# Minibinder variants against an Asgard thioredoxin-like protein

The target is a thioredoxin-like fold domain-containing protein from the Asgard group of archaea, and the sequence used may be a single domain of it.

Target sequence: MKLKIFTKVDCPNCPLAKALGKKFETNGTAVEWYDLDEEEGLMEAVYHDVLSTPSLLVFTENDTLAKAWHGKVPEENELKKALKIEE

The binding site comprises a helical stretch of the target (E39, E40, L42, M43, E44, V46 and Y47) and the loop that follows (D49, V50 and L51). It combines hydrophobic side chains, such as M43, V46 and L51, with acidic ones at both ends.

The starting design is a minibinder of 86 residues: SLSPEEEQYFKMVFEIIMNKARNGGIKSVKSFDFIHRALVVVIKKIPELAREGVSGFQVLLKKVKDPEELREAIKEKIEILKRLAQ

Predicted complex (target, then binder):
Amino acid sequence: MKLKIFTKVDCPNCPLAKALGKKFETNGTAVEWYDLDEEEGLMEAVYHDVLSTPSLLVFTENDTLAKAWHGKVPEENELKKALKIEE
Amino acid sequence: SLSPEEEQYFKMVFEIIMNKARNGGIKSVKSFDFIHRALVVVIKKIPELAREGVSGFQVLLKKVKDPEELREAIKEKIEILKRLAQ
């Protein structure tokens, strides 16, 4: 399972998404960070139909989208469940 | 179907990509992959842009002299875009 996190500058809820993503990354989750103010981040967002920030997308090993939160930050337990992380 | 706001957004993204391609501003296979994958989405949303997309990548190929791996990637993606333009 892999987590992609899309943020930008001037984004009120992006600090919360960054803190949540950092917690999971520190605990061993594969996390990719995409800044929509940078070209590569914008292109990745376009590729995944991400039109708002923050967005958190969970992918399987086969790069299949398993779960998405567009323009909002999930509860920690919701994210654990989507990543198939136990208790 | 796209709303007017969505269409304007994807056209803006298309112009960013085309400006970069026409200026030869794509220097790595990794950067090109990000750009090409986004361009395919834009063209699927707005198919009228496919022919200009092909032309833009043809200009890019003329400006990119190395590495050969990047040149081959550009050639491959031009052929994909040509199929989308049909």

Its first helix meets the target through Y9, V13, I17 and K20, and its second through S31, F34, I35, R37, A38, V41 and K45. Each variant is made from, and compared with, the best design up to that point, called the parent sequence. All structures and changes in binding are computed, not measured.

## K20→Y

What K20→Y does to predicted binding is to lower it sharply. In the parent sequence, K20 on helix 1 lies against target E39 and forms a salt bridge with it. The variant cannot be placed reliably on the target. Tyrosine is neutral and bulky, so the loss of charge pairing is a likely cause, although a poor fit of the ring may contribute. K20 is retained.

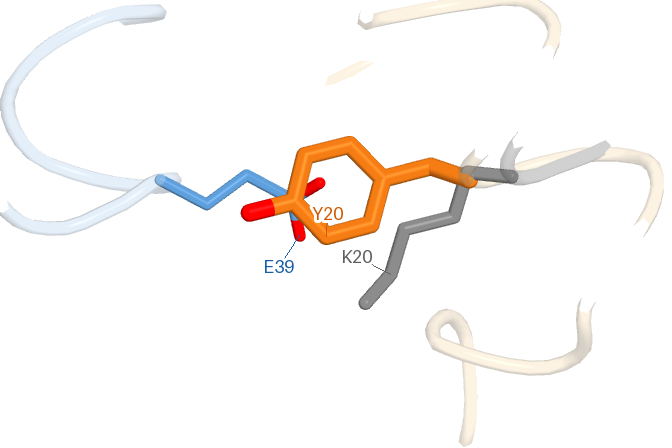
K20→Y near target E39, with the variant laid onto the parent pose, the old side chain in gray, the new one in orange and the target residue in blue. Dashes in these pictures mark polar contacts in a single prediction; the discussion ignores those that don't recur across predictions.

## I17→F

Should I17→F be adopted, the target is expected to be held much more weakly. Binder I17, on helix 1, rests against target M43, whereas the phenylalanine variant has no dependable binding geometry. Both side chains are hydrophobic, which suggests that the difficulty lies in the size or flat shape of the ring. The mutation is dropped.

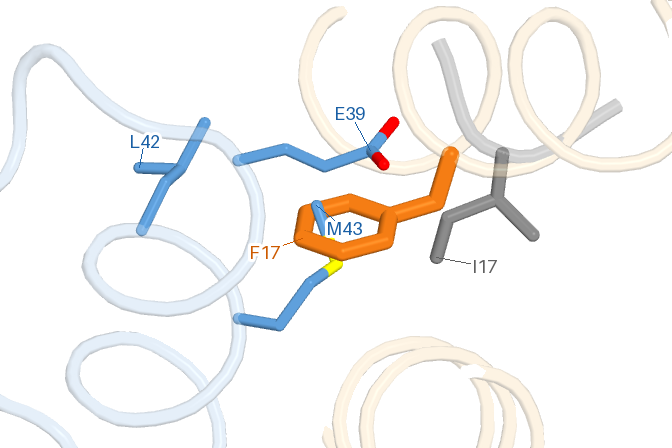
I17→F laid onto the parent pose, with target E39, L42 and M43.

## F34→I

With F34→I, the modelled complex seems more tightly bound. The phenylalanine on helix 2 contacts target E40, M43 and E44. Isoleucine keeps only the contact with M43, and binder V13 now reaches that methionine as well. A smaller aliphatic side chain may let both helices settle around it without pressing a ring against the glutamates. This variant becomes the parent sequence.

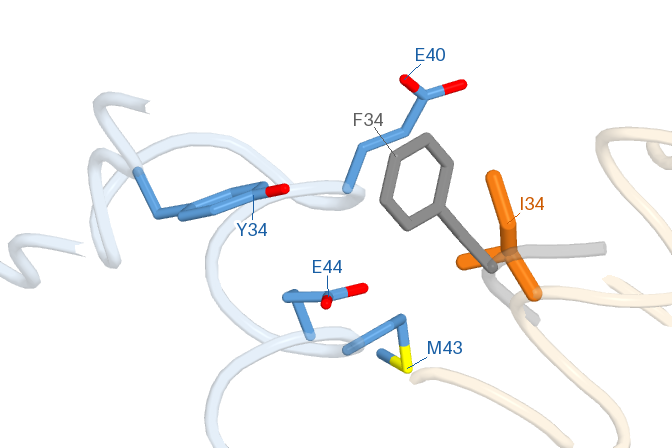
Binder F34→I with target Y34, E40, M43 and E44.

## Q58→E

Following Q58→E, the binder is predicted to bind about as tightly as the parent sequence. Position 58 is on helix 3, and neither glutamine nor glutamate makes a lasting contact with the target. The added negative charge is probably too far from the acidic site to matter. Q58 is kept.

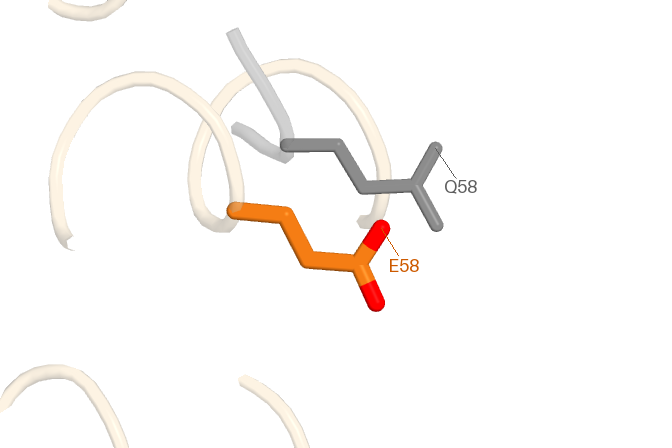
Q58→E, with no target residue near enough to be drawn.

## F10→A/I16→Q

Predicted binding falls steeply with F10→A/I16→Q. On helix 1 of the parent sequence, F10 grazes target V46 and L51, while I16 sits against target M43. No reliable complex is obtained for the variant. Removing a ring and making an aliphatic residue polar plausibly leaves too little hydrophobic surface on this helix, but the two effects cannot be separated. Neither mutation is carried forward.

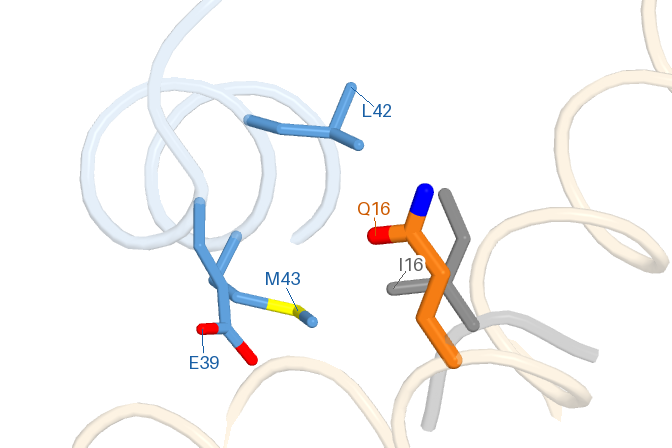
I16→Q with target E39, L42 and M43.

## I17→W/V41→Y

If I17→W/V41→Y is adopted, the predicted hold on the target becomes far weaker. Binder I17 ordinarily contacts target M43, and V41 on helix 2 lies against target V46 and Y47. With large aromatics at both positions, the placement of the binder is uncertain. Crowding would agree with the result for I17→F, though the share due to position 41 is unknown. The parent sequence stands.

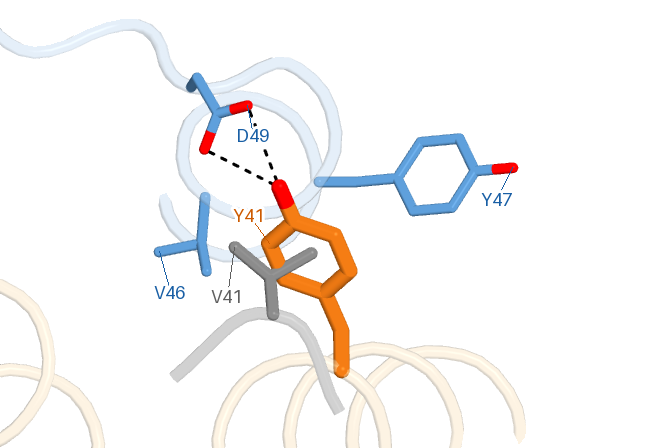
V41→Y with target V46, Y47 and D49.

## K20→R/V42→A

With K20→R/V42→A, the computed complex appears much more loosely bound. Arginine preserves the salt bridge to target E39, without the packing that lysine provides. On helix 2, the faint contact of V42 with target V46 disappears with alanine, and neighbouring binder V41 loses its contact with target Y47. Looser packing along helix 2 is a reasonable explanation, but neither mutation is tested alone. The pair is set aside.

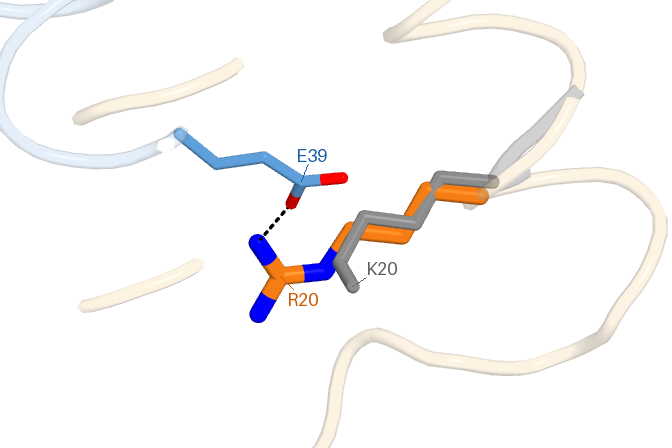
K20→R with target E39.

## K45→L

After K45→L, the binder is expected to bind far less tightly. K45 on helix 2 forms a salt bridge with D49 in the target loop, whereas leucine finds no stable partner. This single mutation suggests that the charge pair at the edge of the site matters greatly and that a hydrophobic side chain cannot stand in for it. K45 stays.

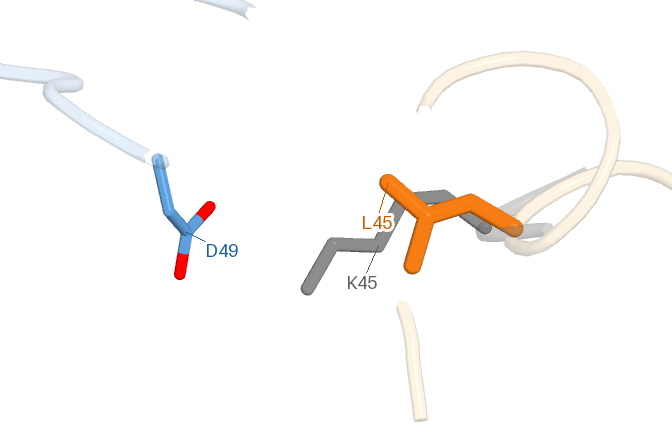
K45→L with target D49.

## Y9→I/I34→E

The effect of Y9→I/I34→E is a large drop in computed binding. In the parent sequence, Y9 on helix 1 spans target L42, V46 and L51, and I34 contacts target M43. The variant adopts no trustworthy pose. Isoleucine probably cannot cover the same surface as tyrosine, and glutamate brings a negative charge close to target E40 and E44. Either could be responsible, and both are discarded.

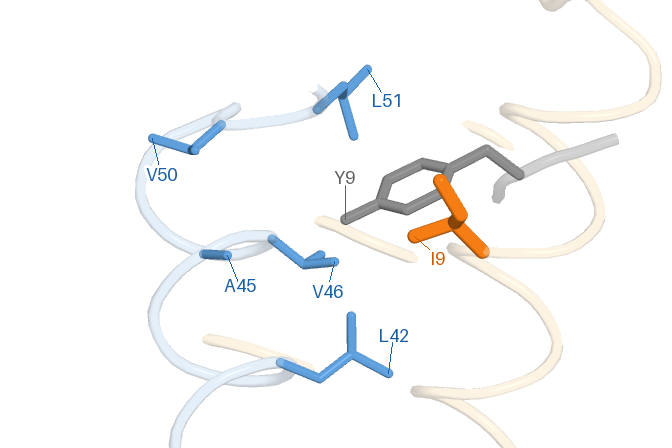
Y9→I with target L42, A45, V46, V50 and L51.

## S31→A/K45→G

Should the binder carry S31→A/K45→G, it is predicted to hold the target much more weakly. Both positions are on helix 2, where S31 brushes target E40 and K45 pairs with target D49. The variant's position on the target is unresolved. Glycine removes the positive charge and tends to destabilize helices. Given K45→L, this mutation could suffice, although a cost from losing the serine hydroxyl is not excluded. The parent sequence is unchanged.

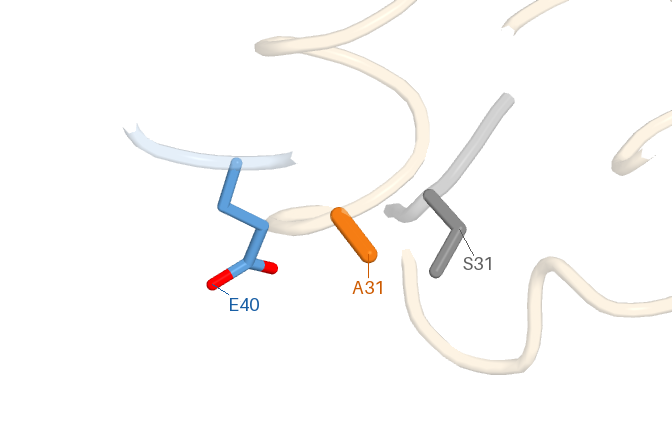
S31→A with target E40.

## F10→Y/V42→I

With F10→Y/V42→I, the predicted complex looks more tightly bound. Binder F10 and V42 make only glancing contacts beforehand. Y10 now sits against target V46 and L51, and it forms a hydrogen bond with target D49. Binder I42, one carbon larger than valine, packs against target V46, while binder I34 gains a contact with target E40.

These small extensions appear to fill space around target V46 from both helices, though their separate contributions are unknown. Both enter the parent sequence, alongside I34.

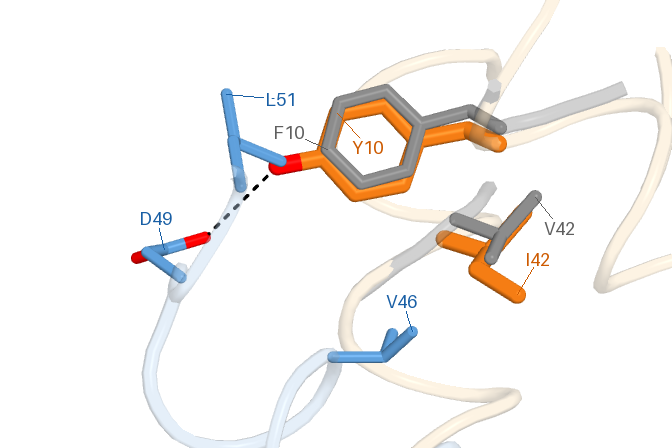
F10→Y/V42→I with target V46, D49 and L51.

## R37→Y/V41→F

Following R37→Y/V41→F, the binder is modelled as binding far less tightly. On helix 2 of the parent sequence, R37 forms a salt bridge with target E44, and both R37 and V41 lie against target Y47. The variant docks differently, with both new rings against target L42. Losing the charge while adding bulk seems to undo the original arrangement, and the new hydrophobic contacts apparently do not compensate. Neither mutation is kept.

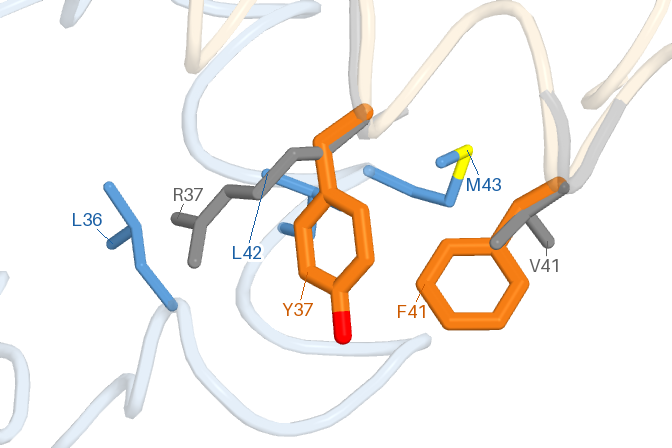
R37→Y/V41→F with target L36, L42 and M43, showing the parent binder laid onto the variant's pose.

## V13→A/I34→Y

Predicted binding goes down with V13→A/I34→Y. V13 on helix 1 nestles against target L42, M43 and V46, while alanine only skims the last two. At binder position 34, tyrosine keeps the contact with target E40 but exchanges M43 for E44. Binder I35 gains a contact with that methionine.

Thinner coverage of the hydrophobic centre probably accounts for the decline. A cost from the ring would also agree with the earlier preference for isoleucine over phenylalanine. V13 and I34 remain.

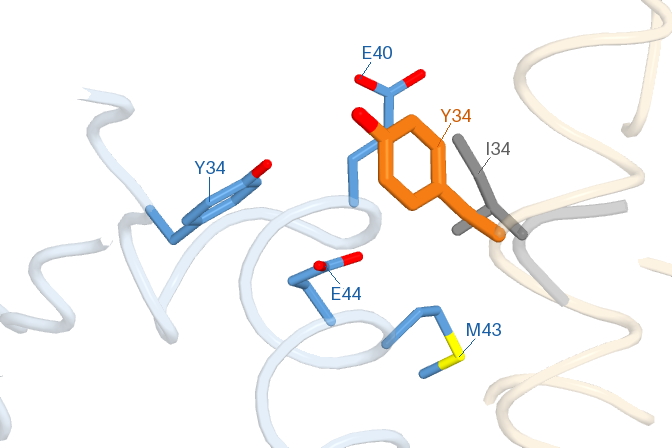
Binder I34→Y with target Y34, E40, M43 and E44.

## E6→K/K45→R

Should E6→K/K45→R be adopted, a weaker hold on the target is expected. Position 6 on helix 1 contacts target L51 as either glutamate or lysine, and arginine at position 45 maintains the salt bridge to target D49. The contacts therefore do not explain the result. Extra positive charge is evidently no guarantee of better predicted binding to this acidic site, and the pair is not retained.

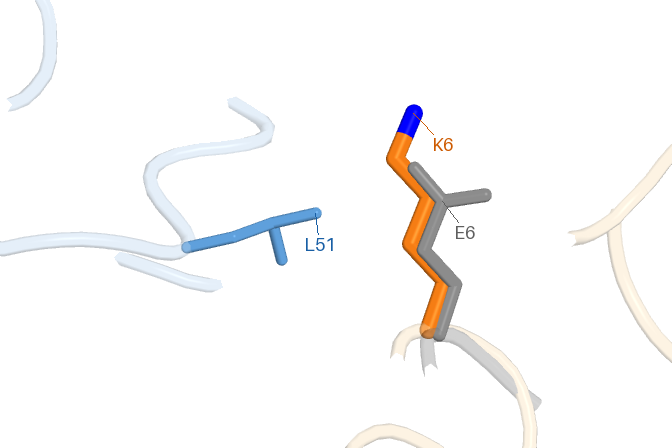
E6→K with target L51.

## Y10→E/K45→Y

With Y10→E/K45→Y, the modelled complex seems far looser. In the parent sequence, Y10 covers target V46 and L51, and both Y10 and K45 make polar contacts with target D49. The variant yields no credible pose. It places an acid near that aspartate while removing the lysine that pairs with it, so repulsion may compound the loss of packing. Y10 and K45 are preserved.

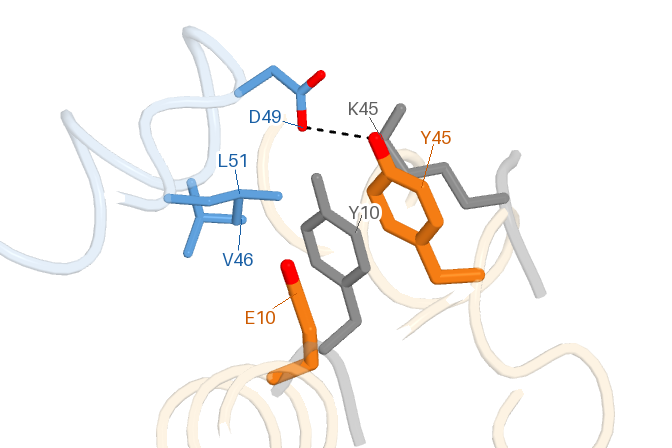
Y10→E/K45→Y with target V46, D49 and L51.

## K20→R/I35→Y

Following K20→R/I35→Y, the binder is predicted to bind more tightly. R20 again maintains the salt bridge to target E39. On helix 2, I35 scarcely reaches target E39 and M43, whereas Y35 hydrogen-bonds to E39 and lies against E40 and M43. Nearby, binder I16 gains a contact with target E39, and binder S31 a hydrogen bond to target E40.

Tyrosine seems suited to this boundary, offering a ring to the methionine and a hydroxyl to the acid, but no variant isolates its effect. Arginine at position 20 is at least compatible with a gain, which points tentatively to V42→A as the cause of the loss in K20→R/V42→A. R20 and Y35 both join the parent sequence.

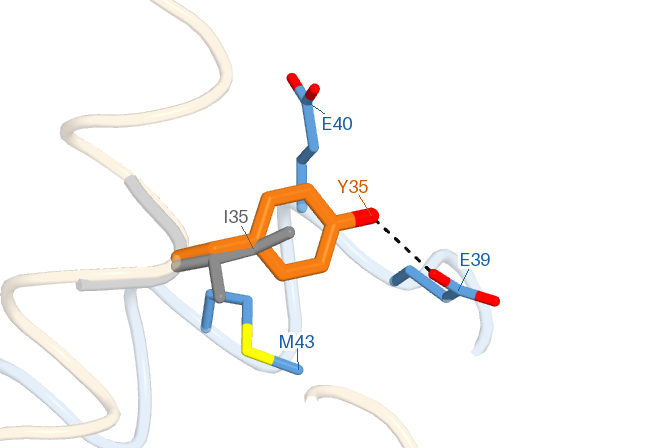
I35→Y with target E39, E40 and M43.

## V41→L/I42→M

What happens to computed binding with V41→L/I42→M is that it drops markedly. These helix 2 positions keep their partners, target V46 and Y47 for position 41 and target V46 for position 42. Binder Y10 regains a hydrogen bond to target D49 that the current parent sequence lacks, while binder Y35 loses its packing against target E40.

These shifts do not readily explain so large a decline. One possibility is that β-branched valine and isoleucine fit more snugly than their more flexible replacements. The mutations are not adopted.

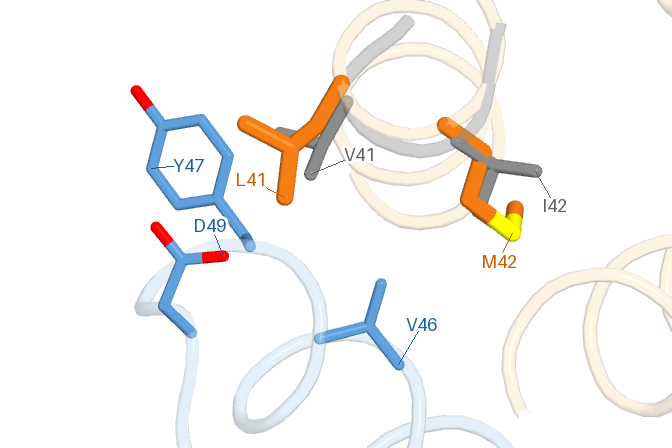
V41→L/I42→M with target V46, Y47 and D49.

## The resulting design and the preferences of the site

The best design carries F10→Y/K20→R/F34→I/I35→Y/V42→I. It is predicted to bind far better than the starting design, and its interface is modelled with confidence.

Final sequence: SLSPEEEQYYKMVFEIIMNRARNGGIKSVKSFDIYHRALVVIIKKIPELAREGVSGFQVLLKKVKDPEELREAIKEKIEILKRLAQ

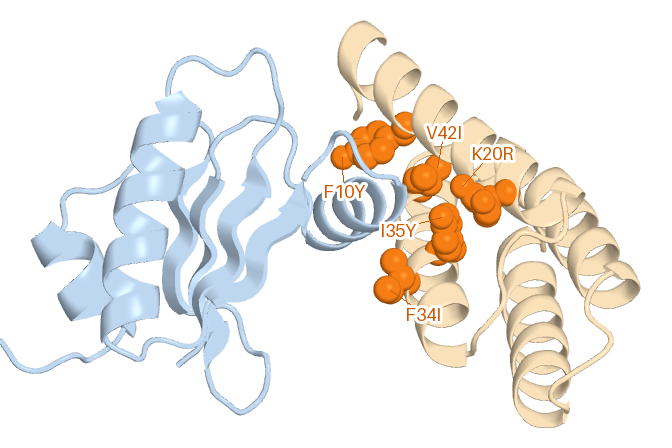
The whole final complex, with the target in pale blue, the binder in pale orange and side chains that differ from the start as orange spheres.

The predictions favor two helices that cover target M43 and V46 with compact aliphatic side chains, supplied by binder V13, I17, I34, A38, V41 and I42. Tyrosines suit the margins of this patch, with binder Y9 and Y10 over target V46 and L51, and binder Y35 linking target M43 to the adjacent glutamates. Binder E6 and I16 add peripheral packing against target L51 and E39, respectively.

Around this centre, the models favor a basic partner placed at each of target E39, E44 and D49. These are arginine or lysine at binder position 20, arginine at 37 and lysine at 45. Binder S31 offers a hydrogen bond to target E40.

Single mutations argue against phenylalanine at binder positions 17 and 34, and against removing the charge at 20 or 45. Less directly, paired mutations argue against enlarging V41, trimming positions 10, 13 or 42 to alanine, and placing an acid at 10 or 34. Overall, the predictions favor closely fitted hydrophobic side chains at the centre and specific polar partners at the rim.